# Mutations in a minibinder against a sponge thioredoxin domain-containing protein

The target is a thioredoxin domain-containing protein from Amphimedon queenslandica.

Target sequence: MDLESEEMLKEVLKEQKSRLLVLHFWTTWSEPSRHINEALTDLSQTYSQHRFIKIEAEEQSQVSLKYSVTAVPTVVFVKGRVMRAMSIGGGS

Starting binder sequence: QFFIYTKELIKDDDGNLVPIDRLTMPKFGLGQAGNAEELNKMYRKADVDAMIEAARKIIEQAEKENQ

Computed backbone of the complex, before any changes:
Amino acid sequence: MDLESEEMLKEVLKEQKSRLLVLHFWTTWSEPSRHINEALTDLSQTYSQHRFIKIEAEEQSQVSLKYSVTAVPTVVFVKGRVMRAMSIGGGS
Amino acid sequence: QFFIYTKELIKDDDGNLVPIDRLTMPKFGLGQAGNAEELNKMYRKADVDAMIEAARKIIEQAEKENQ
């Protein structure tokens, strides 16, 4: 599903403590991030018990900052108190 | 394709520092790109496929841990 607000994310985080949450940070100008959106949508149909959220990184800049997202595509996996991120490019 | 592992700290809503494990696929030359069109040309299908496969493995492992 598409993230509409930071408040929506807070509600999802509250309800998903025992399940995997998959956050995909993407932009319309990034072809790789659009392709990963498609792949993750397919995976969400196979793994429907996990929560998949698409986040437009520039429209949701406060969320992108919170997770230190400096490049797209970036996928963040949250399960309980464990967070893992995966990016192409970015960082240092 | 390979990923570089880093461990970072991010702040939660209460101001507490929480660890995040980050895997980054480095892309040489990205700092030389002058626009999004050039950045898109530097990405390869193999890079995207590697990220998708790595993501799939994380998702599948989480399924096994819940069973």

All structures and binding outcomes here are computed predictions, not measurements.

## Isoleucine 10 to phenylalanine

In the starting binder, the initial parent, Ile10 of the first strand rests against target Tyr67 and Met83. With phenylalanine there, the design is inferior by the score and is dropped. The pose shifts, Phe10 finds no stable partner, and binder Asp13 loses its salt bridge to target Lys66. The ring may fit poorly where the branched side chain sat.

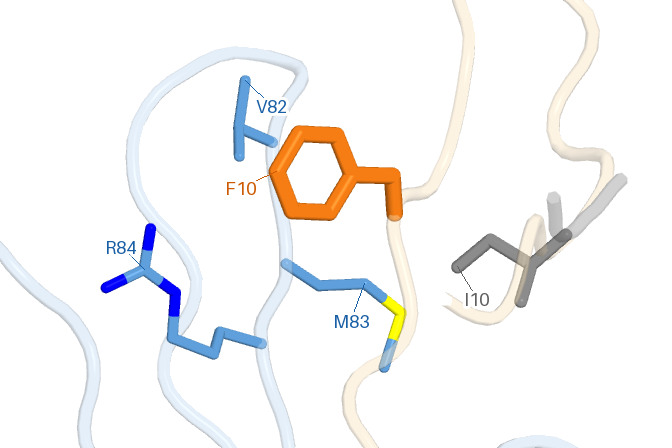
Isoleucine 10 (gray) to phenylalanine (orange), with target Val82, Met83 and Arg84 (blue) and the old binder overlaid on the new pose. Only one of the repeated predictions is pictured each time, with dashes for its possible hydrogen bonds; the text follows the consensus of the predictions, so the two can differ.

## Asparagine 40 to valine

Asn40, in the binder's first helix, hydrogen-bonds to the backbone of target Trp29 and Glu31. The valine design is far inferior by the score, so the parent stays. No reliable pose emerges, plausibly because valine's side chain cannot make those bonds.

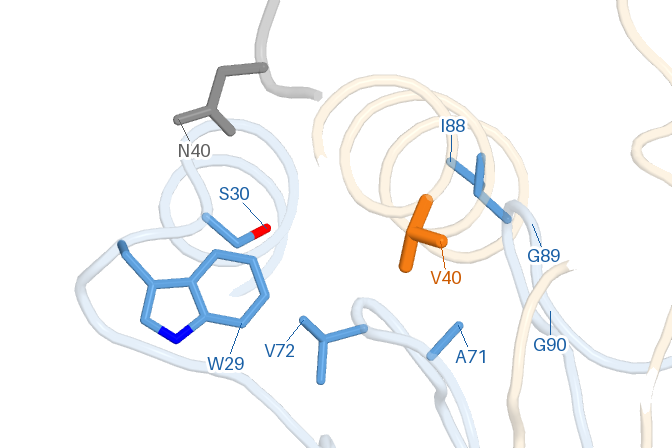
Asparagine 40 to valine, overlaid on the parent's pose, with target residues including Trp29, Ser30 and Val72.

## Tyrosine 43 to glutamine, aspartate 47 to tryptophan

The binder's loop residue Tyr43 contacts target Pro32 and Ile88 and hydrogen-bonds to the Val72 backbone, while binder Asp47 grazes target Ile88. By the score, this pair is inferior and is discarded. Trp47 leans on target Ile88, but Gln43 holds nothing steadily and binder Asn40 loses its hydrogen bonds. Removing the tyrosine is a likely cost, though neither mutation is tested alone.

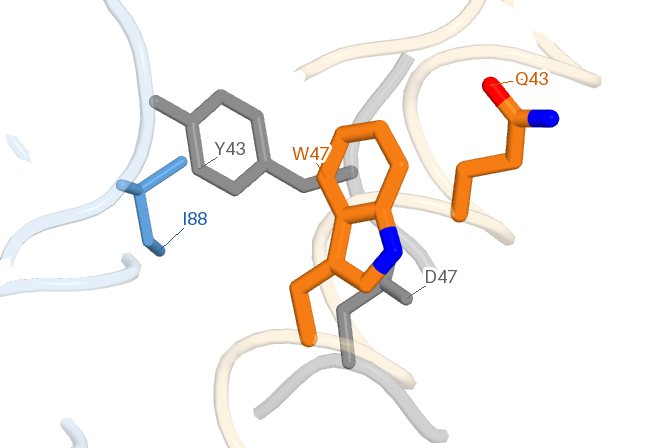
Tyrosine 43 to glutamine and aspartate 47 to tryptophan by target Ile88, with the old binder overlaid on the new pose.

## Aspartate 13 to glutamate, glutamate 38 to alanine

Asp13, in a binder loop, forms a salt bridge with target Lys66 and touches Lys10, close to the target's like-charged Glu6. Binder Glu38, in the first helix, has no lasting contact. The design is inferior by the score, and the parent remains. Neither new residue engages the target, and the pose shifts, pulling binder Ile10 off its partners. Glutamate may be too long to preserve the salt bridge.

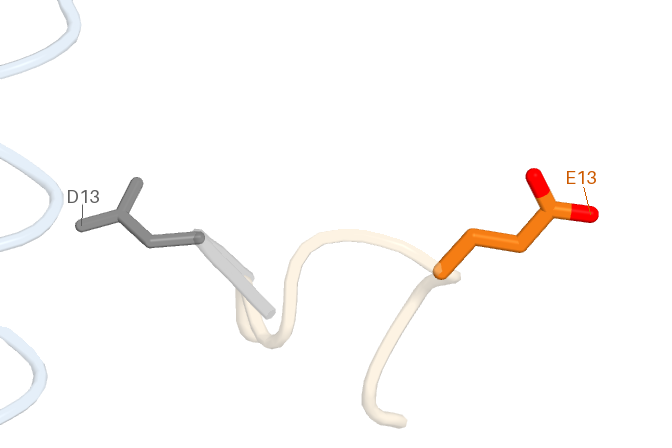
Aspartate 13 to glutamate, with the old binder overlaid on the new pose and no target residue near enough to draw.

## Glutamate 63 to alanine

Glu63, in the binder's second helix, lies against target Tyr47 and hydrogen-bonds to His50. Alanine leaves the design about level by the score and is not adopted. Ala63 still touches target Tyr47, and the backbone of binder Ile59 now bonds to target His50, which may offset the lost bond.

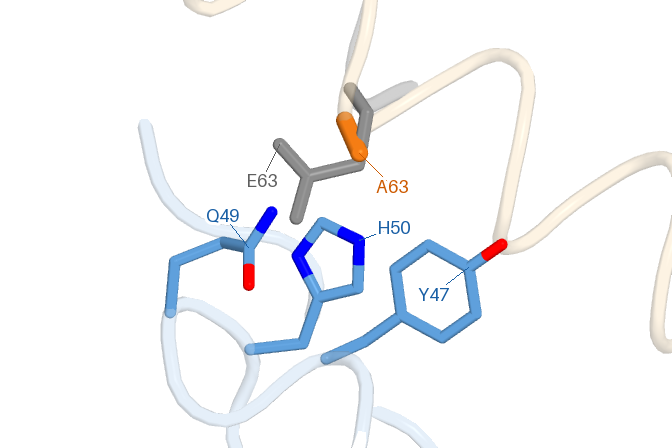
Glutamate 63 to alanine beside target Tyr47, Gln49 and His50.

## Isoleucine 10 to glutamate, isoleucine 59 to histidine

Binder Ile10 contacts target Tyr67 and Met83, while Ile59, in the binder's second helix, sits among target Leu20, Tyr47, Phe52 and Phe77. Far inferior by the score, the design is rejected. It has no dependable pose. Both mutations put polar groups against largely hydrophobic surfaces, and either could be responsible.

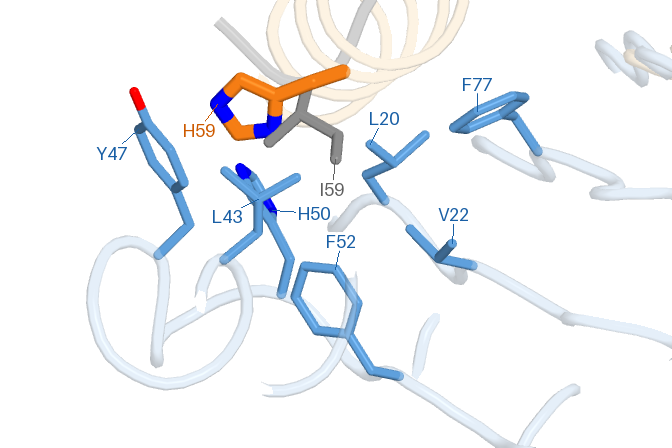
Isoleucine 59 to histidine, overlaid on the parent's pose, with target residues including Leu20, Tyr47, Phe52 and Phe77.

## Arginine 22 to glutamate, alanine 54 to tyrosine

Arg22, on the binder's second strand, hydrogen-bonds to the backbone of target Tyr67 and Ser68. Binder Ala54 touches target Met86. The result is inferior by the score and is set aside. In a shifted pose, Tyr54 keeps the methionine contact but Glu22 has no steady partner. Glutamate cannot donate hydrogen bonds to backbone carbonyls as arginine can, although the tyrosine's bulk may also matter.

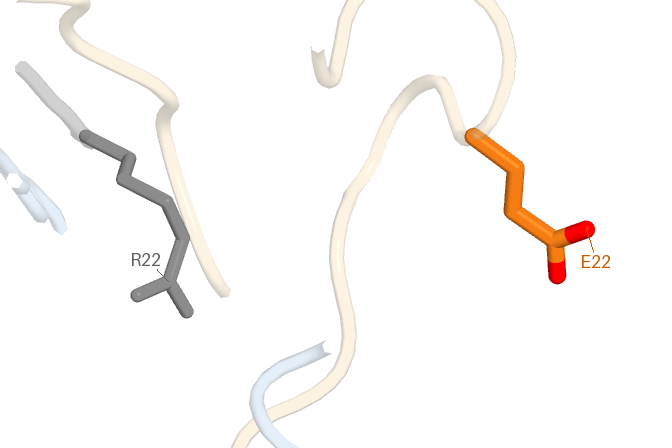
Arginine 22 to glutamate, with the old binder overlaid on the new pose and no target residue within drawing range.

## Aspartate 13 to glycine

Binder Asp13, the partner of target Lys66 and Lys10, now changes alone. Glycine is inferior by the score, so aspartate stays. Gly13 only brushes target Lys66. As with glutamate, the salt bridge is gone, suggesting that it matters; glycine may also loosen the loop.

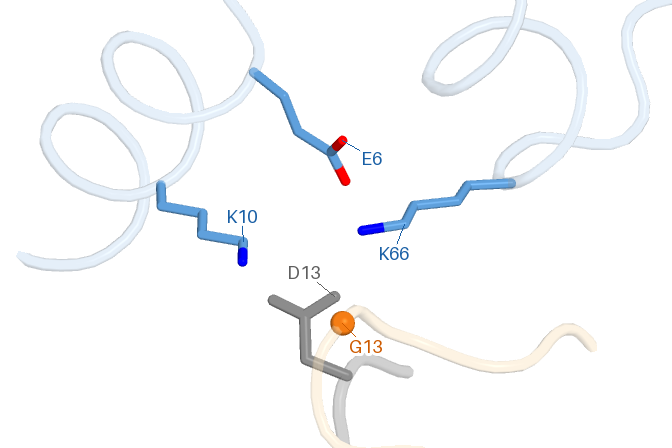
Aspartate 13 to glycine near target Glu6, Lys10 and Lys66.

## Aspartate 47 to threonine, isoleucine 58 to tyrosine

In the binder's second helix, Asp47 grazes target Ile88 and Ile58 presses on target Phe77. This design proves far inferior by the score and is abandoned. Its pose is uncertain. Tyrosine may crowd the space beside target Phe77, but an effect of the threonine cannot be excluded.

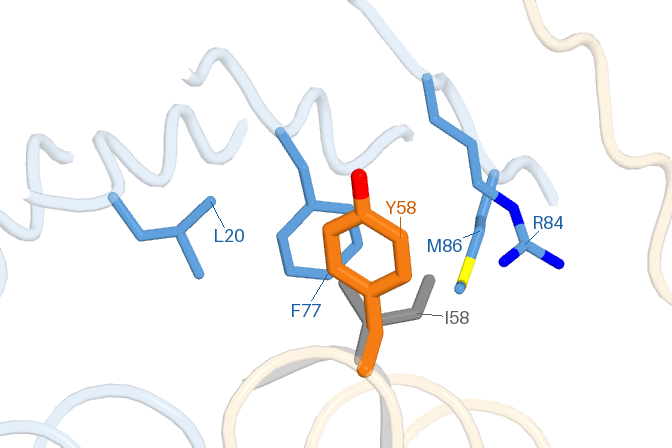
Isoleucine 58 to tyrosine among target Leu20, Phe77, Arg84 and Met86.

## Methionine 25 to phenylalanine, isoleucine 59 to alanine

Met25, in a binder loop, pairs its backbone with target Ser87 and Gly89 and touches Ile88 between them. Binder Ile59 contacts target Leu20, Tyr47, Phe52 and Phe77. The design is superior by the score and becomes the parent. Phe25 keeps the old contacts and adds target Met86. Ala59 retains target Tyr47 and bonds through its backbone to His50. The ring may improve packing and the alanine may let the helix settle, but their shares are unresolved.

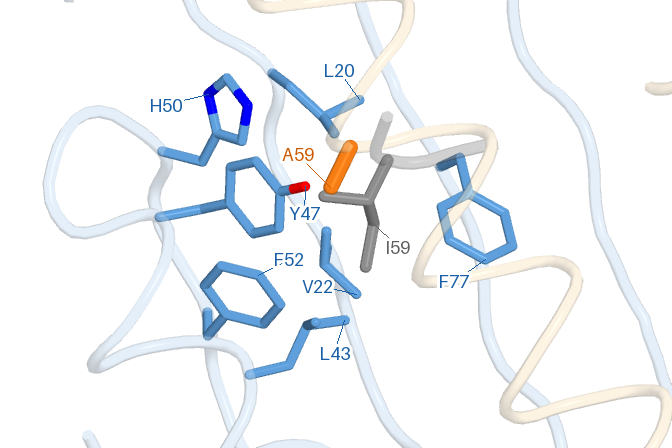
Isoleucine 59 to alanine, with target residues including Leu20, Tyr47, His50 and Phe77.

## Alanine 33 to lysine

Ala33, in a binder loop, has no persistent target contact. Lysine is superior by the score and is carried forward. Lys33 lies against target Trp29, and the pose shifts. The backbone of binder Asp21 now pairs with target Phe77, and binder Ile20 leaves target Met83 for Val76 and Val78. A long cationic side chain suits an aromatic face, but the gain may owe more to this new strand pairing.

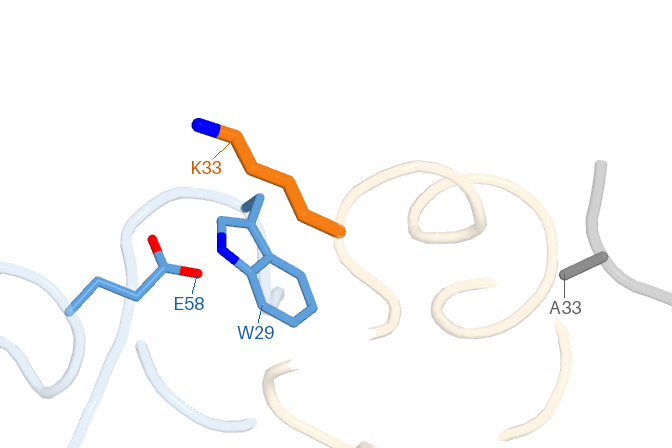
Alanine 33 to lysine near target Trp29 and Glu58, with the old binder overlaid on the new pose.

## Phenylalanine 3 to tyrosine, leucine 9 to glutamate, glycine 29 to arginine, glutamate 63 to leucine

In the parent, Phe3 and Leu9 have no stable contacts, Gly29 skims target Trp29, Thr70 and Ala71, and binder Glu63 touches target Tyr47. By the score the combination is superior, and all four mutations are kept. Tyr3, Glu9 and Arg29 add no contacts, whereas Leu63 spreads across target Tyr47, Gln49 and His50. Binder Leu30 and Gly31 also reach target Glu58. Either region could explain the gain.

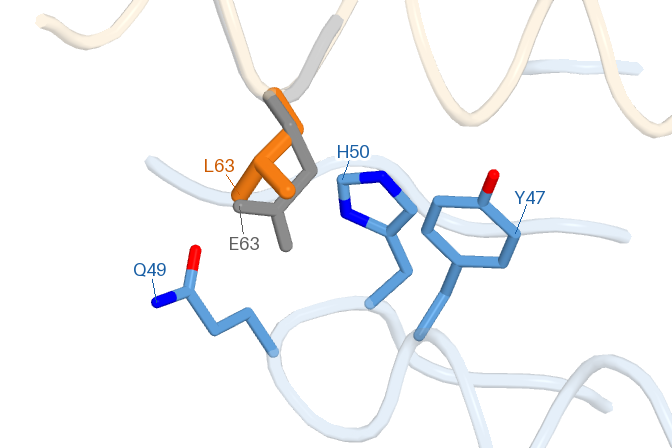
Glutamate 63 to leucine beside target Tyr47, Gln49 and His50.

## Aspartate 21 to valine, leucine 23 to tryptophan

Binder Asp21 and Leu23 pair with the backbone of target Phe77 and Val75, respectively. Both rest on that phenylalanine, and the aspartate forms a salt bridge with target Lys79. The design is far inferior by the score, leaving the parent in place. Backbone pairing survives, but Val21 lacks the salt bridge and Trp23 loses the phenylalanine contact, suggesting that pairing alone is insufficient.

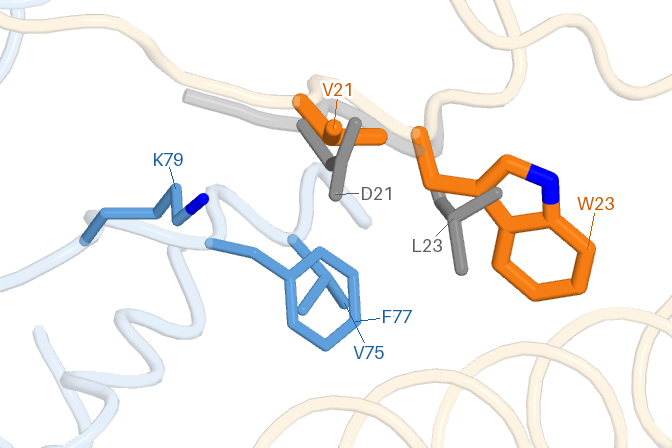
Aspartate 21 to valine and leucine 23 to tryptophan along target Val75, Phe77 and Lys79.

## Aspartate 21 to glutamate, lysine 33 to alanine

Binder Asp21 engages target Phe77 and Lys79, and binder Lys33 contacts target Trp29. The design roughly ties by the score, and the parent is retained. Glu21 preserves the pairing and salt bridge, and Ala33 still reaches the tryptophan. Either acid seems to serve, and lysine may be dispensable in this pose.

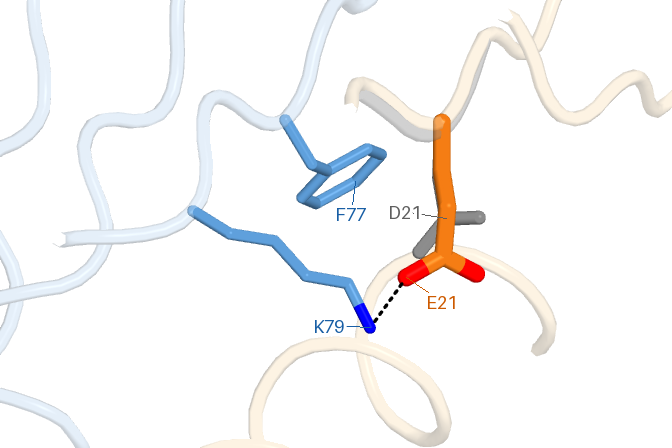
Aspartate 21 to glutamate beside target Phe77 and Lys79.

## Isoleucine 4 to glutamate, asparagine 16 to glutamate

Ile4 and Asn16, on the binder's first and second strands, make no steady target contact. Superior by the score, this design becomes the parent. Glu4 stays unengaged and Glu16 only grazes target Arg84, against which binder Val18 and Pro19 now settle. Added negative charge may complement that arginine, but the direct contacts explain little.

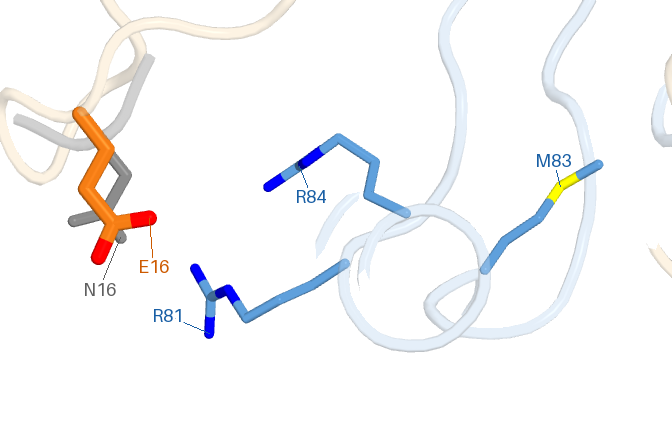
Asparagine 16 to glutamate near target Arg81, Met83 and Arg84.

## Phenylalanine 25 to methionine, lysine 33 to arginine

Binder Phe25 now contacts target Pro32 and Pro73, with a backbone bond to the latter, while binder Lys33 touches target Trp29. The pair is inferior by the score and is not kept. Arg33 holds the tryptophan, but Met25 loses target Pro32 and binder Phe28 loses target Trp29. Removing the ring is a plausible cause, though arginine may contribute.

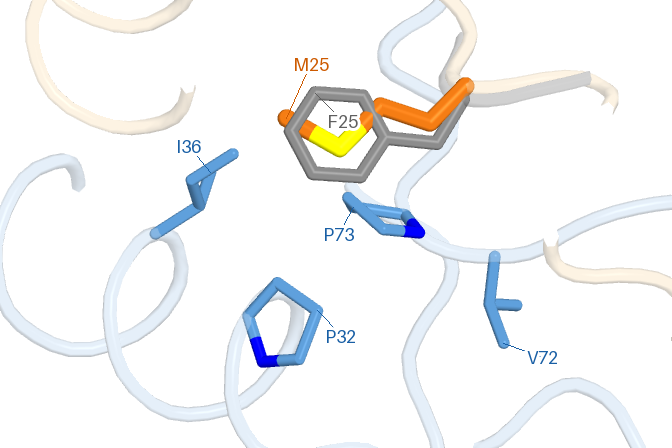
Phenylalanine 25 to methionine among target Pro32, Ile36, Val72 and Pro73.

## The accumulated mutations and what the target favors

The best design, far superior to the start by the score, carries Tyr3, Glu4, Glu9, Glu16, Phe25, Arg29, Lys33, Ala59 and Leu63. Its interface is predicted with confidence.

Final sequence: QFYEYTKEEIKDDDGELVPIDRLTFPKFRLGQKGNAEELNKMYRKADVDAMIEAARKIAEQALKENQ

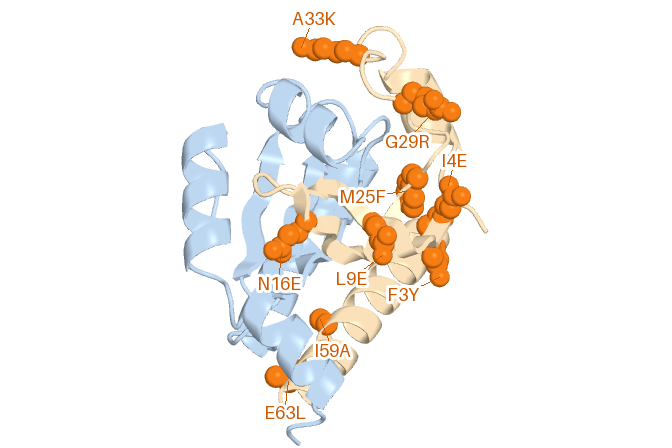
The final complex, with the target pale blue, the binder pale orange and mutated side chains as orange spheres.

The predictions favor a binder strand paired with target Val75 and Phe77, with an acid at binder position 21 and leucine at 23, followed by phenylalanine at 25 against target Pro32 and Pro73. Binder Phe28 and Leu30, never varied, extend the contacts to target Trp29 and Val72. Along the binder's second helix, the preferred side chains are nonpolar and modest in size: isoleucine at 58, alanine at 59 and leucine at 63.

The predictions also favor keeping binder Ile10 against target Tyr67, binder Asp13 opposite target Lys66, and the binder's hydrogen-bonding Arg22, Asn40 and Tyr43. They disfavor phenylalanine at binder position 10, glycine at 13 and especially valine at 40. On the less certain evidence of combined mutations, they also argue against large aromatics at 23 or 58, polar groups at 10 or 59, and charge reversal at 22.